# Nanobody mutations at the surface of TfoX

The target was the bacterial competence protein TfoX.

Target sequence: MRAGRKEDSYRDFVLDQLRFLGGIGCRSMFGGYGLYLGADFFGILHAGRLYFKTDEKTREKYRIRGMAPFAPSEKQVLKAYYEVPGEIVEDDELLASWAREAATCRGRGKVPSREKG

Starting nanobody, numbered sequentially like the target: QVQLQESGGGLVQAGGSLRLSCAASGGSLSRYDIAWFRQAPGKAREFAAGISLNLGLADYEDSVKGRFTISRDNAKNTMYLQMNSLKPEDTAVYYCAAVSASNRGSFYSARSWDYWGKGTQVTVSS

A model of the two together, with the target as the first chain:
Amino acid sequence: MRAGRKEDSYRDFVLDQLRFLGGIGCRSMFGGYGLYLGADFFGILHAGRLYFKTDEKTREKYRIRGMAPFAPSEKQVLKAYYEVPGEIVEDDELLASWAREAATCRGRGKVPSREKG
Amino acid sequence: QVQLQESGGGLVQAGGSLRLSCAASGGSLSRYDIAWFRQAPGKAREFAAGISLNLGLADYEDSVKGRFTISRDNAKNTMYLQMNSLKPEDTAVYYCAAVSASNRGSFYSARSWDYWGKGTQVTVSS
Repeated sequence: MRAGRKEDSYRDFVLDQLRFLGGIGCRSMFGGYGLYLGADFFGILHAGRLYFKTDEKTREKYRIRGMAPFAPSEKQVLKAYYEVPGEIVEDDELLASWAREAATCRGRGKVPSREKG
Repeated sequence: QVQLQESGGGLVQAGGSLRLSCAASGGSLSRYDIAWFRQAPGKAREFAAGISLNLGLADYEDSVKGRFTISRDNAKNTMYLQMNSLKPEDTAVYYCAAVSASNRGSFYSARSWDYWGKGTQVTVSS
């Protein structure tokens, strides 16, 4: 029960685009990968697509570029995570800038301030 | 640091249901990724279900999807595994596991989890 080797290829491409960021962690989960900057979770690699964590201040720039939120199933949509536009993925300086921003977004705690049962 | 204890195992007929519980002490489960692993006779301990702290989503091994549901009750500091439509191949010792937020490794690998219960036997008769 591991991520497929096709997912490994895209993972490697994205990690290379982020090579100057430093401190990137990558953890297999949900048939893809979770991405961390140090201890801060900031992104998801799933099914050949990259998603970054957003908050109320950062989400609009994804939405105006026509990006959709991460939807791991027909019934579940994680509105805090939006697909990174292709033009951003291809530009390593912009990608790093957006990744750093994603790592600072609200709800980034290793200890949540609010709980849902 | 956190200590885990499973309960709710037993003997059940195929098609039946069981609910496993895992009570935590010495730490709050709200700060951990949580999972259930299982070990069938003669096999390695394998991932069954887990919840990522960061995403709040459950992930399931393919053979249990749609039949098993993992959940957490933070007020009771307890995680659960609801097992429906049980099959003989679900027979195993079930272990709950926890790890503080880890930024590498695999959610699916037993070696990536730090805290474990002692296990509870589930036996599904045909």

All structures and binding effects here are computed, not measured, and may be mistaken.

## CDR2 and CDR1 along the target's loops

Let's begin with L57W, in CDR2, which was predicted to impair binding. The original leucine rested against the target's Phe30, Pro72 and Leu78. Tryptophan kept Phe30 and Pro72 and hydrogen-bonded to Gln76, but let go of Leu78. Perhaps the large, rigid ring fitted this spot poorly. The starting design remained the current lead.

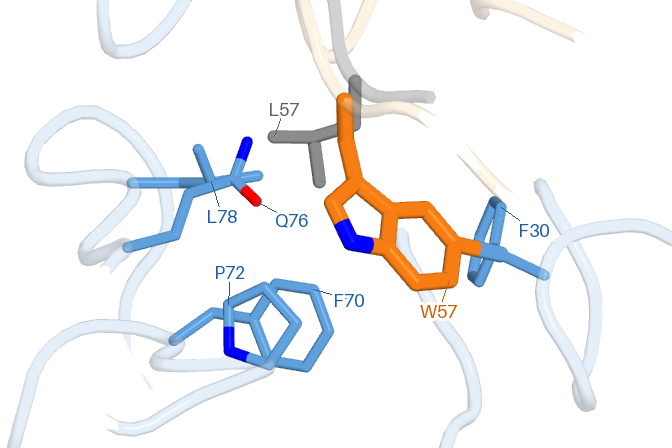
L57W near the target's Phe30, Pro72, Gln76 and Leu78, with the old side chain in gray, the new one in orange and target residues in blue. Each close-up shows one of several predicted models, with close polar atoms joined by dashes; the text goes by what most predictions agree on, which may be fewer bonds.

Round 2 tried R31W in CDR1, and this was predicted to weaken binding. The arginine had no lasting contact, whereas tryptophan reached the target's Pro112 and Ser113. Meanwhile, CDR3 rearranged its contacts, with Asn103 giving up the target's Cys26, Tyr36 and Gly38 and bonding to Arg27. Extra contact at the rim evidently did not pay, and the mutation was dropped.

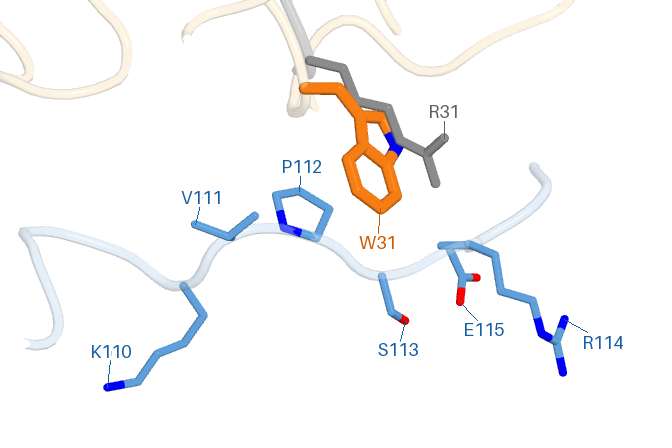
R31W beside the target's stretch from Lys110 to Glu115.

## The region around the target's Arg27

In round 3, S106G was predicted to diminish binding. Serine and glycine alike only grazed the target's Ser28, yet the nanobody shifted. Despite some new contacts, its Asp59 lost a hydrogen bond to the backbone of the target's Phe30, and its Asn103 left Cys26 and Tyr36. This suggests that the serine helped shape CDR3, so it stayed.

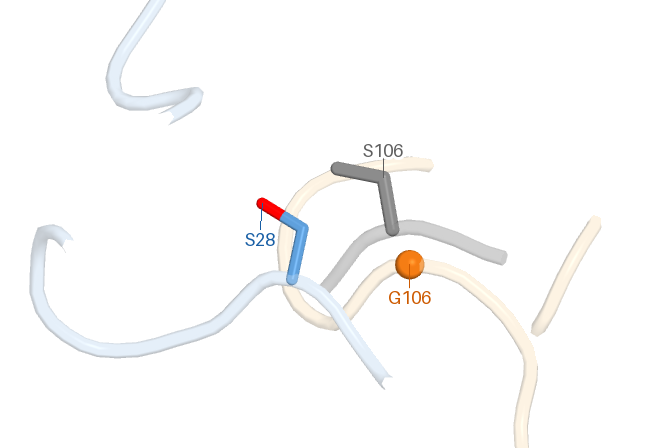
S106G next to the target's Ser28.

Next came D33N+F107Y, predicted to destabilize the complex severely. No reliable binding arrangement emerged. In the current lead, Asp33 of CDR1 formed a salt bridge with the target's Arg27, while Phe107 of CDR3 lay against Arg27 and Met29 and paired its backbone with Ser28. The mutations removed a charge and added a hydroxyl to the ring. Either could have been responsible, and neither was kept.

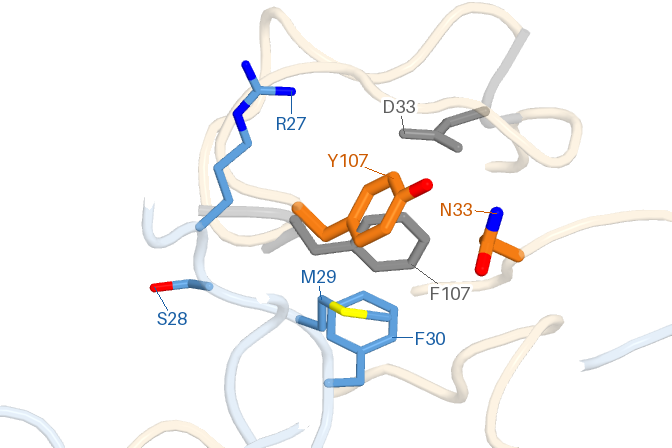
D33N+F107Y with the target's Arg27, Ser28, Met29 and Phe30.

V99T, in round 5, was predicted to leave binding essentially unchanged. Threonine has nearly the shape of valine, with a hydroxyl replacing a methyl, and both merely brushed the target's Arg27 from CDR3. The current lead stood.

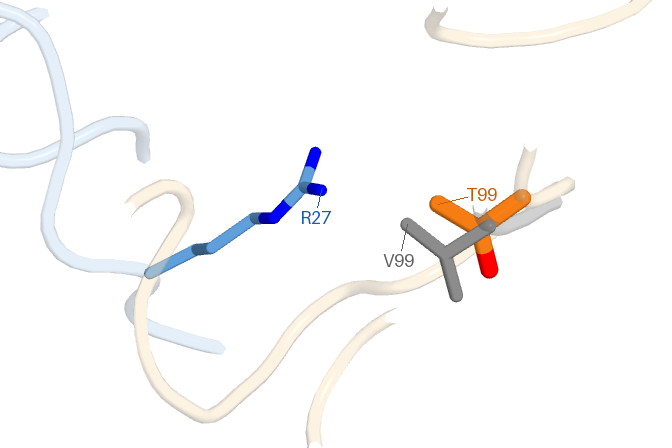
V99T near the target's Arg27.

Round 6 tested F107Q alone and brought a prediction of greatly weakened binding, with no trustworthy placement of the nanobody. Glutamine can make the same backbone hydrogen bonds as phenylalanine, but it has no broad nonpolar face to lay against the target's Arg27 and Met29. We can infer that the side chain itself mattered, and phenylalanine was retained.

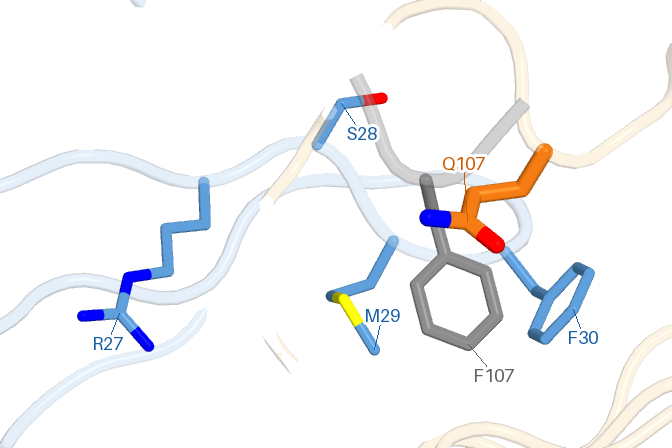
F107Q facing the target's Arg27 through Phe30.

R31K+F107D, in round 7, was predicted to impair binding drastically. Again the complex could not be modelled with confidence. You might expect aspartate to suit the target's nearby Arg27, but it sacrificed the ring that packed there. Lysine was a mild change at a position with no steady contact, so F107D was the likelier cause, although it was not tested alone. Both were discarded.

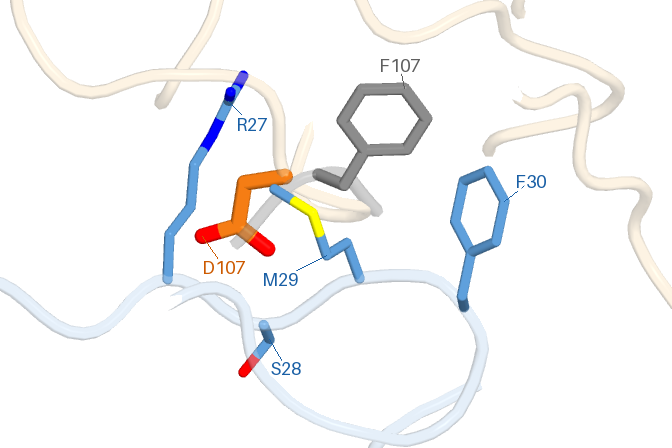
R31K+F107D laid onto the earlier design's pose, showing F107D by the target's Arg27 through Phe30.

For L55F+G105L, round 8 predicted a heavily destabilized complex, with no dependable structure. Leu55 of CDR2 had nestled among the target's Phe30, Phe41, Ile44, Leu78 and Tyr81, and Gly105 of CDR3 had paired its backbone with Ser28. Phenylalanine may have crowded that hydrophobic pocket, or leucine may have disfavored a backbone shape open to glycine. The pair was rejected with the cause unresolved.

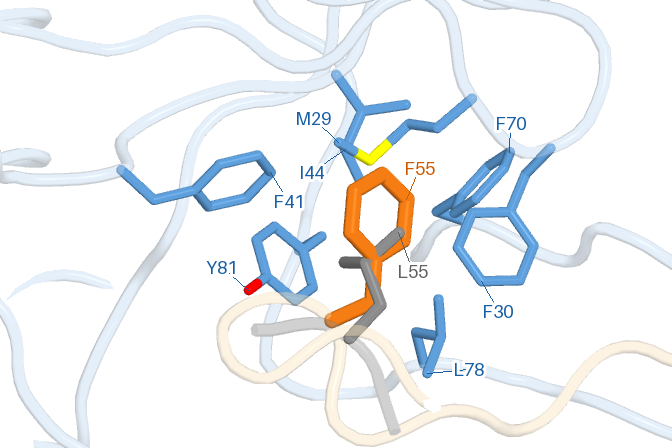
L55F+G105L, showing L55F among the target's Phe30, Phe41, Ile44, Leu78 and Tyr81.

Round 9 made the single mutation D33T, which was predicted to diminish binding sharply. The nanobody found no convincing position on the target. Threonine is small and polar, but it cannot form a salt bridge with the target's Arg27, so the result pointed to the aspartate's charge. Asp33 stayed.

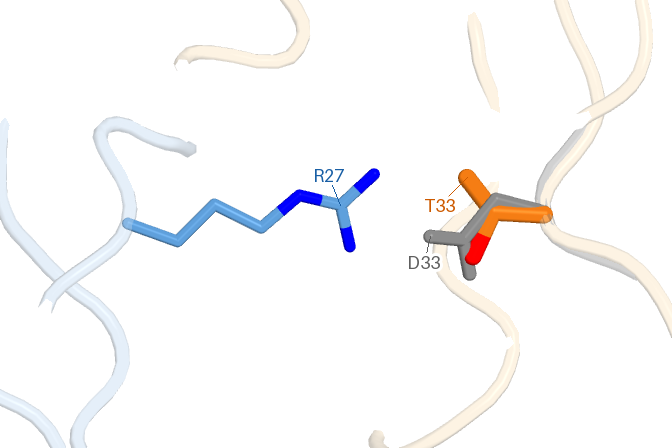
D33T laid onto the earlier design's pose, beside the target's Arg27.

Then came S106L, predicted to weaken binding greatly. Leucine lost even the serine's faint contact with the target's Ser28, and the nanobody moved. As with glycine, its Asp59 lost the bond to the target's Phe30, and its Asn103 left Cys26 and Tyr36. With both a smaller and a larger replacement disturbing the fit, serine seemed to have a structural role and was kept.

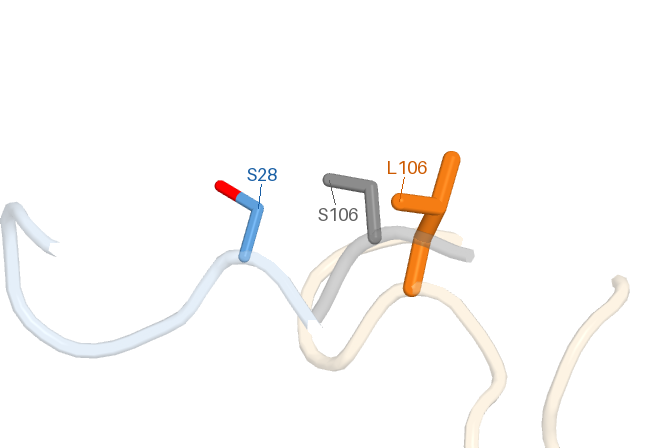
S106L next to the target's Ser28.

In round 11, R31Y+F107L was predicted to destabilize the complex substantially. The tyrosine only skimmed the target's Pro112. The leucine preserved the contacts with Arg27, Ser28 and Met29 and added Phe30. But the nanobody shifted, and its Leu55 slid from the target's Phe30, Phe41 and Leu78 toward Met29. That loss of packing may explain the result, though it cannot be pinned on either mutation. Neither went forward.

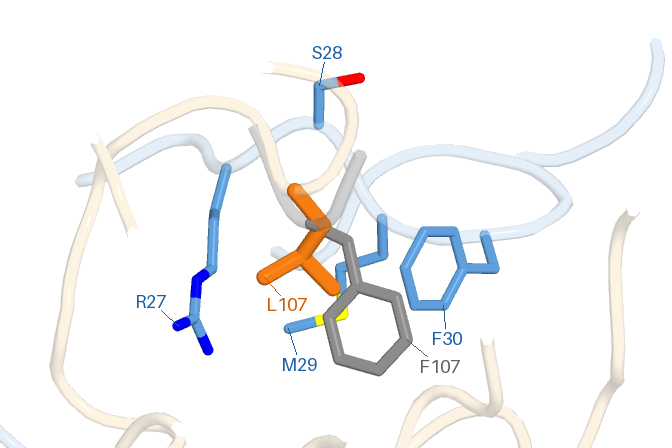
R31Y+F107L, showing F107L against the target's Arg27 through Phe30.

A severe impairment of binding was predicted for D33Y in round 12, and no credible complex formed. An aromatic ring can stack against arginine, but here it apparently could not replace the salt bridge to the target's Arg27. Every replacement tried for Asp33 had removed its negative charge, and the starting design remained the current lead.

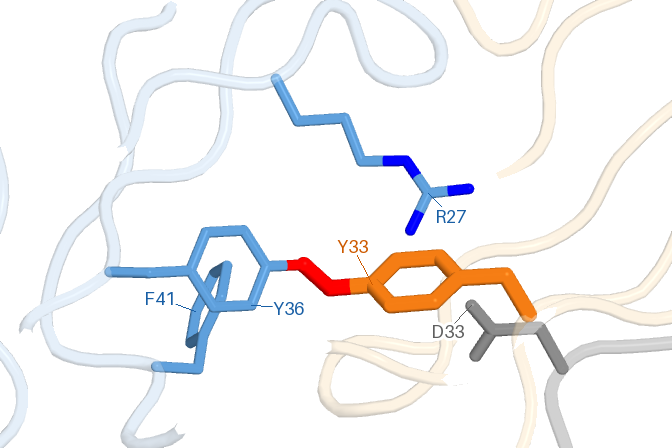
D33Y near the target's Arg27, Tyr36 and Phe41.

## CDR2 and CDR3 around the target's Phe30 and Tyr36

Round 13 combined L57A+R104Y and was predicted to improve binding. Alanine kept the target's Phe30 and Leu78 while releasing Pro72. Nearby, the backbones of the nanobody's Ala58 and Asn54 gained hydrogen bonds to the target's Gln76 and Tyr81, respectively, although Leu55 lost touch with Ile44. In CDR3, tyrosine only grazed the target's Cys26 and Arg27, as arginine had.

The smaller residue at 57 may have let CDR2 settle closer, or removing a positive charge near the target's Arg27 may have helped. Neither mutation was tested alone, and together they became the current lead.

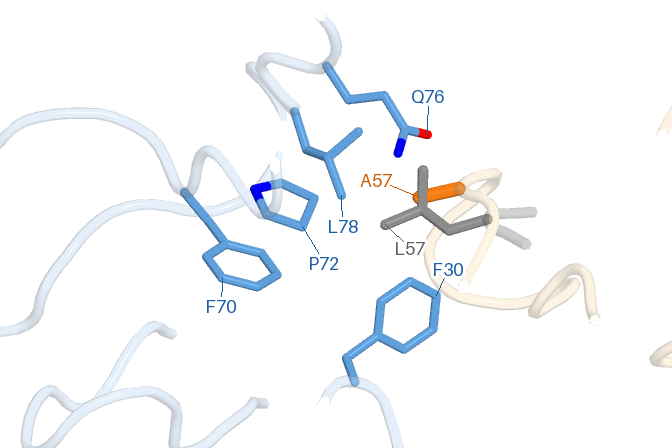
L57A+R104Y, showing L57A near the target's Phe30, Pro72, Gln76 and Leu78.

V99Q followed in round 14 and was predicted to strengthen binding. Glutamine made no steady contact, losing even valine's light touch on the target's Arg27, so its effect was probably indirect. The nanobody's Ala101 took over from Ser102 in bonding to the target's Tyr36. Its Asn103 left Cys26 and Tyr36 for a backbone bond to Arg27, and its Leu55 gained the target's Met29. Similar CDR3 changes had accompanied R31W, so they cannot be the whole explanation. V99Q joined the current lead.

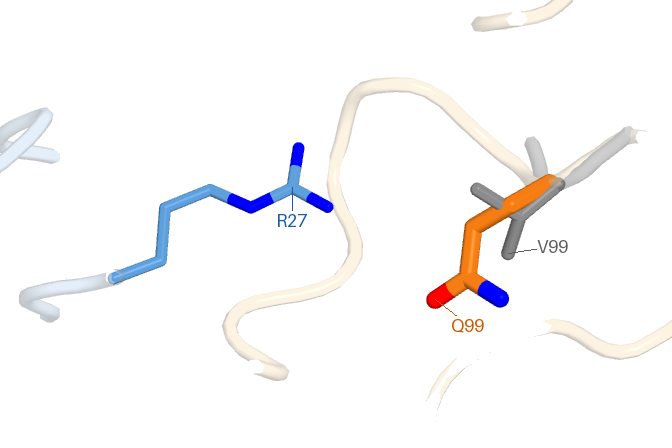
V99Q near the target's Arg27.

Round 15, Y104T+F107M, was predicted to diminish binding greatly. In the current lead, Tyr104 now lay against the target's Gly25 and Tyr36 and hydrogen-bonded to the backbone of Gly38. Threonine kept only Tyr36. Methionine at 107 held on to the target's Ser28 and Met29 but traded Phe30 for Arg27. Losing either aromatic ring could have been costly, and both rings were retained.

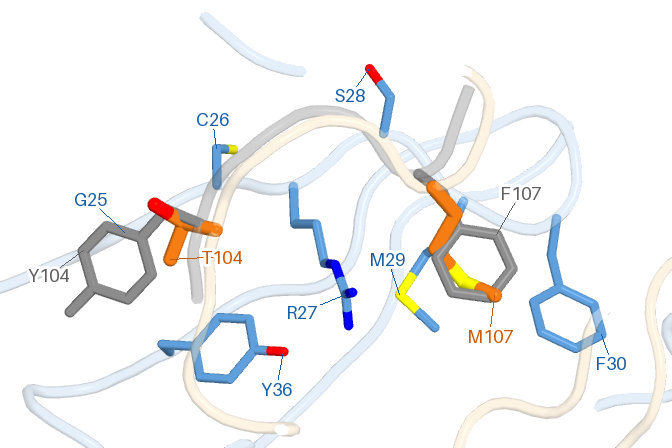
Y104T+F107M along the target's Gly25 through Phe30 and Tyr36.

With D114A, in round 16, the complex was predicted to be stabilized. Neither aspartate nor alanine at this CDR3 position made lasting contact with the target, and the contacts offer no explanation. An effect on the loop's shape or charge is possible. The mutation was added to the current lead.

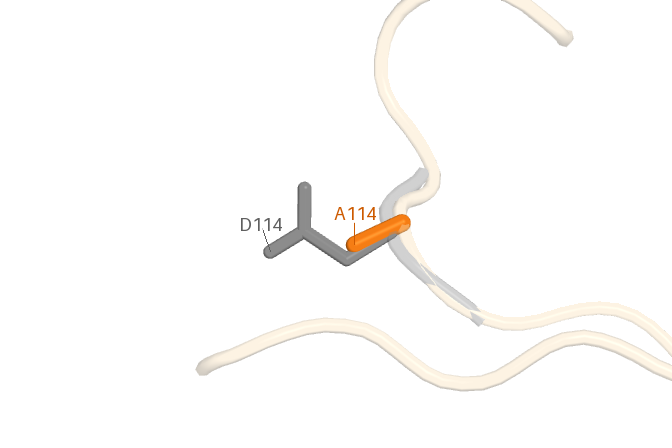
D114A, with no target residue close enough to be drawn.

## The tip of CDR2

In round 17, L55W was predicted to impair binding severely. Leucine had been surrounded by the target's Met29, Phe30, Phe41, Phe70, Leu78 and Tyr81. Tryptophan reached further, to Gly32, Tyr33, Ile44 and His46, but abandoned Leu78 and Tyr81. Its neighbors also came loose: the nanobody's Ala57 left the target's Leu78, Ala58 lost its bond to Gln76, and Asp59 lost its bond to Phe30. The bulky ring seems to have pried the loop out of place, so leucine stayed.

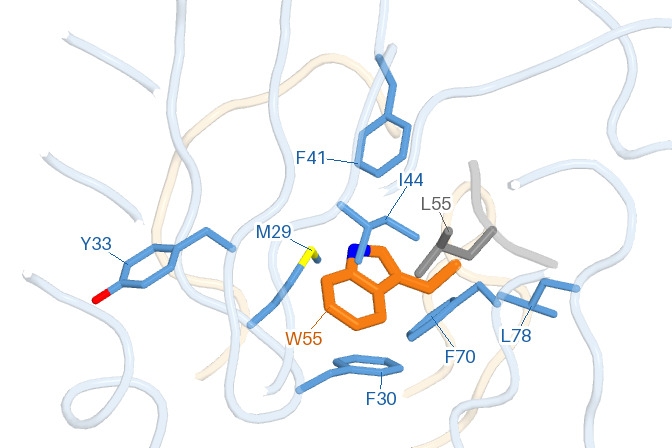
L55W among the target's Met29, Phe30, Tyr33, Phe41, Ile44, Phe70 and Leu78.

G56D, in round 18, was predicted to make little difference to binding. Glycine had no steady contact, and aspartate came only fleetingly near the target's Arg108, while the nanobody's Leu55 lost the target's Phe70. Opposite charges brought no evident benefit at that distance, and the mutation was left out.

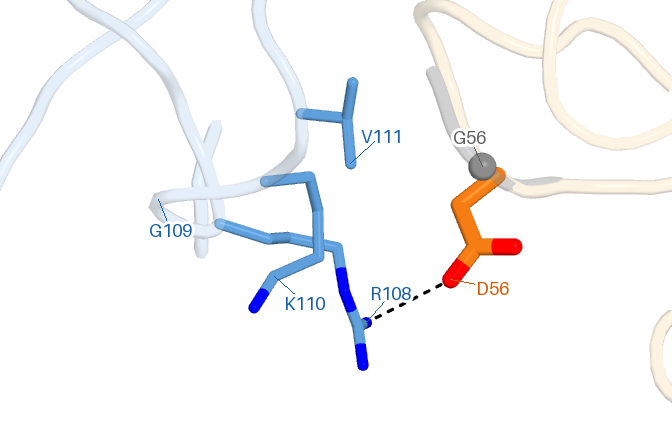
G56D near the target's Arg108 through Val111.

## The resulting design

The best design overall carried L57A+V99Q+R104Y+D114A. It was predicted to bind far more strongly than the starting nanobody, and its interface was modelled with confidence.

Final sequence: QVQLQESGGGLVQAGGSLRLSCAASGGSLSRYDIAWFRQAPGKAREFAAGISLNLGAADYEDSVKGRFTISRDNAKNTMYLQMNSLKPEDTAVYYCAAQSASNYGSFYSARSWAYWGKGTQVTVSS

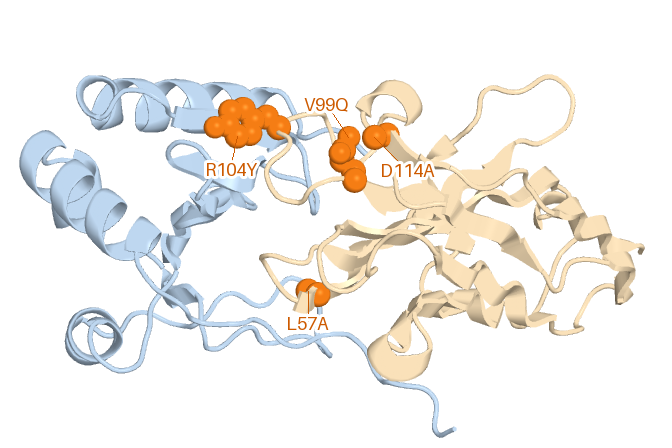
The whole final complex, with the target in pale blue, the nanobody in pale orange and side chains that differ from the start as orange spheres.

## What TfoX wants from a binder

The predictions favored a binder that gripped the target from Arg27 to Gly31. That meant a negative charge at binder position 33, opposite Arg27, and a phenylalanine at 107, lying across Arg27, Met29 and Phe30 with its backbone paired to Ser28. Every variant that replaced either residue fared far worse, though often with a second mutation present. The binder's Asp59 and Tyr108, never mutated, added hydrogen bonds to the target's backbone in this stretch.

In the target's hydrophobic pocket around Phe30, Phe41, Leu78 and Tyr81, the predictions favored leucine at binder position 55. Alanine at 57 and tyrosine at 104 were favored as a pair, with the tyrosine eventually resting on the target's Gly25 and Tyr36. Binder residues with little direct contact mattered too, namely serine at 106, glutamine at 99 and alanine at 114.

The predictions argued against neutralizing Asp33, giving up the ring of Phe107, replacing Ser106 with glycine or leucine, and placing tryptophan at 31, 55 or 57. Each tryptophan reached new parts of the target, and each was predicted to weaken binding as existing contacts gave way.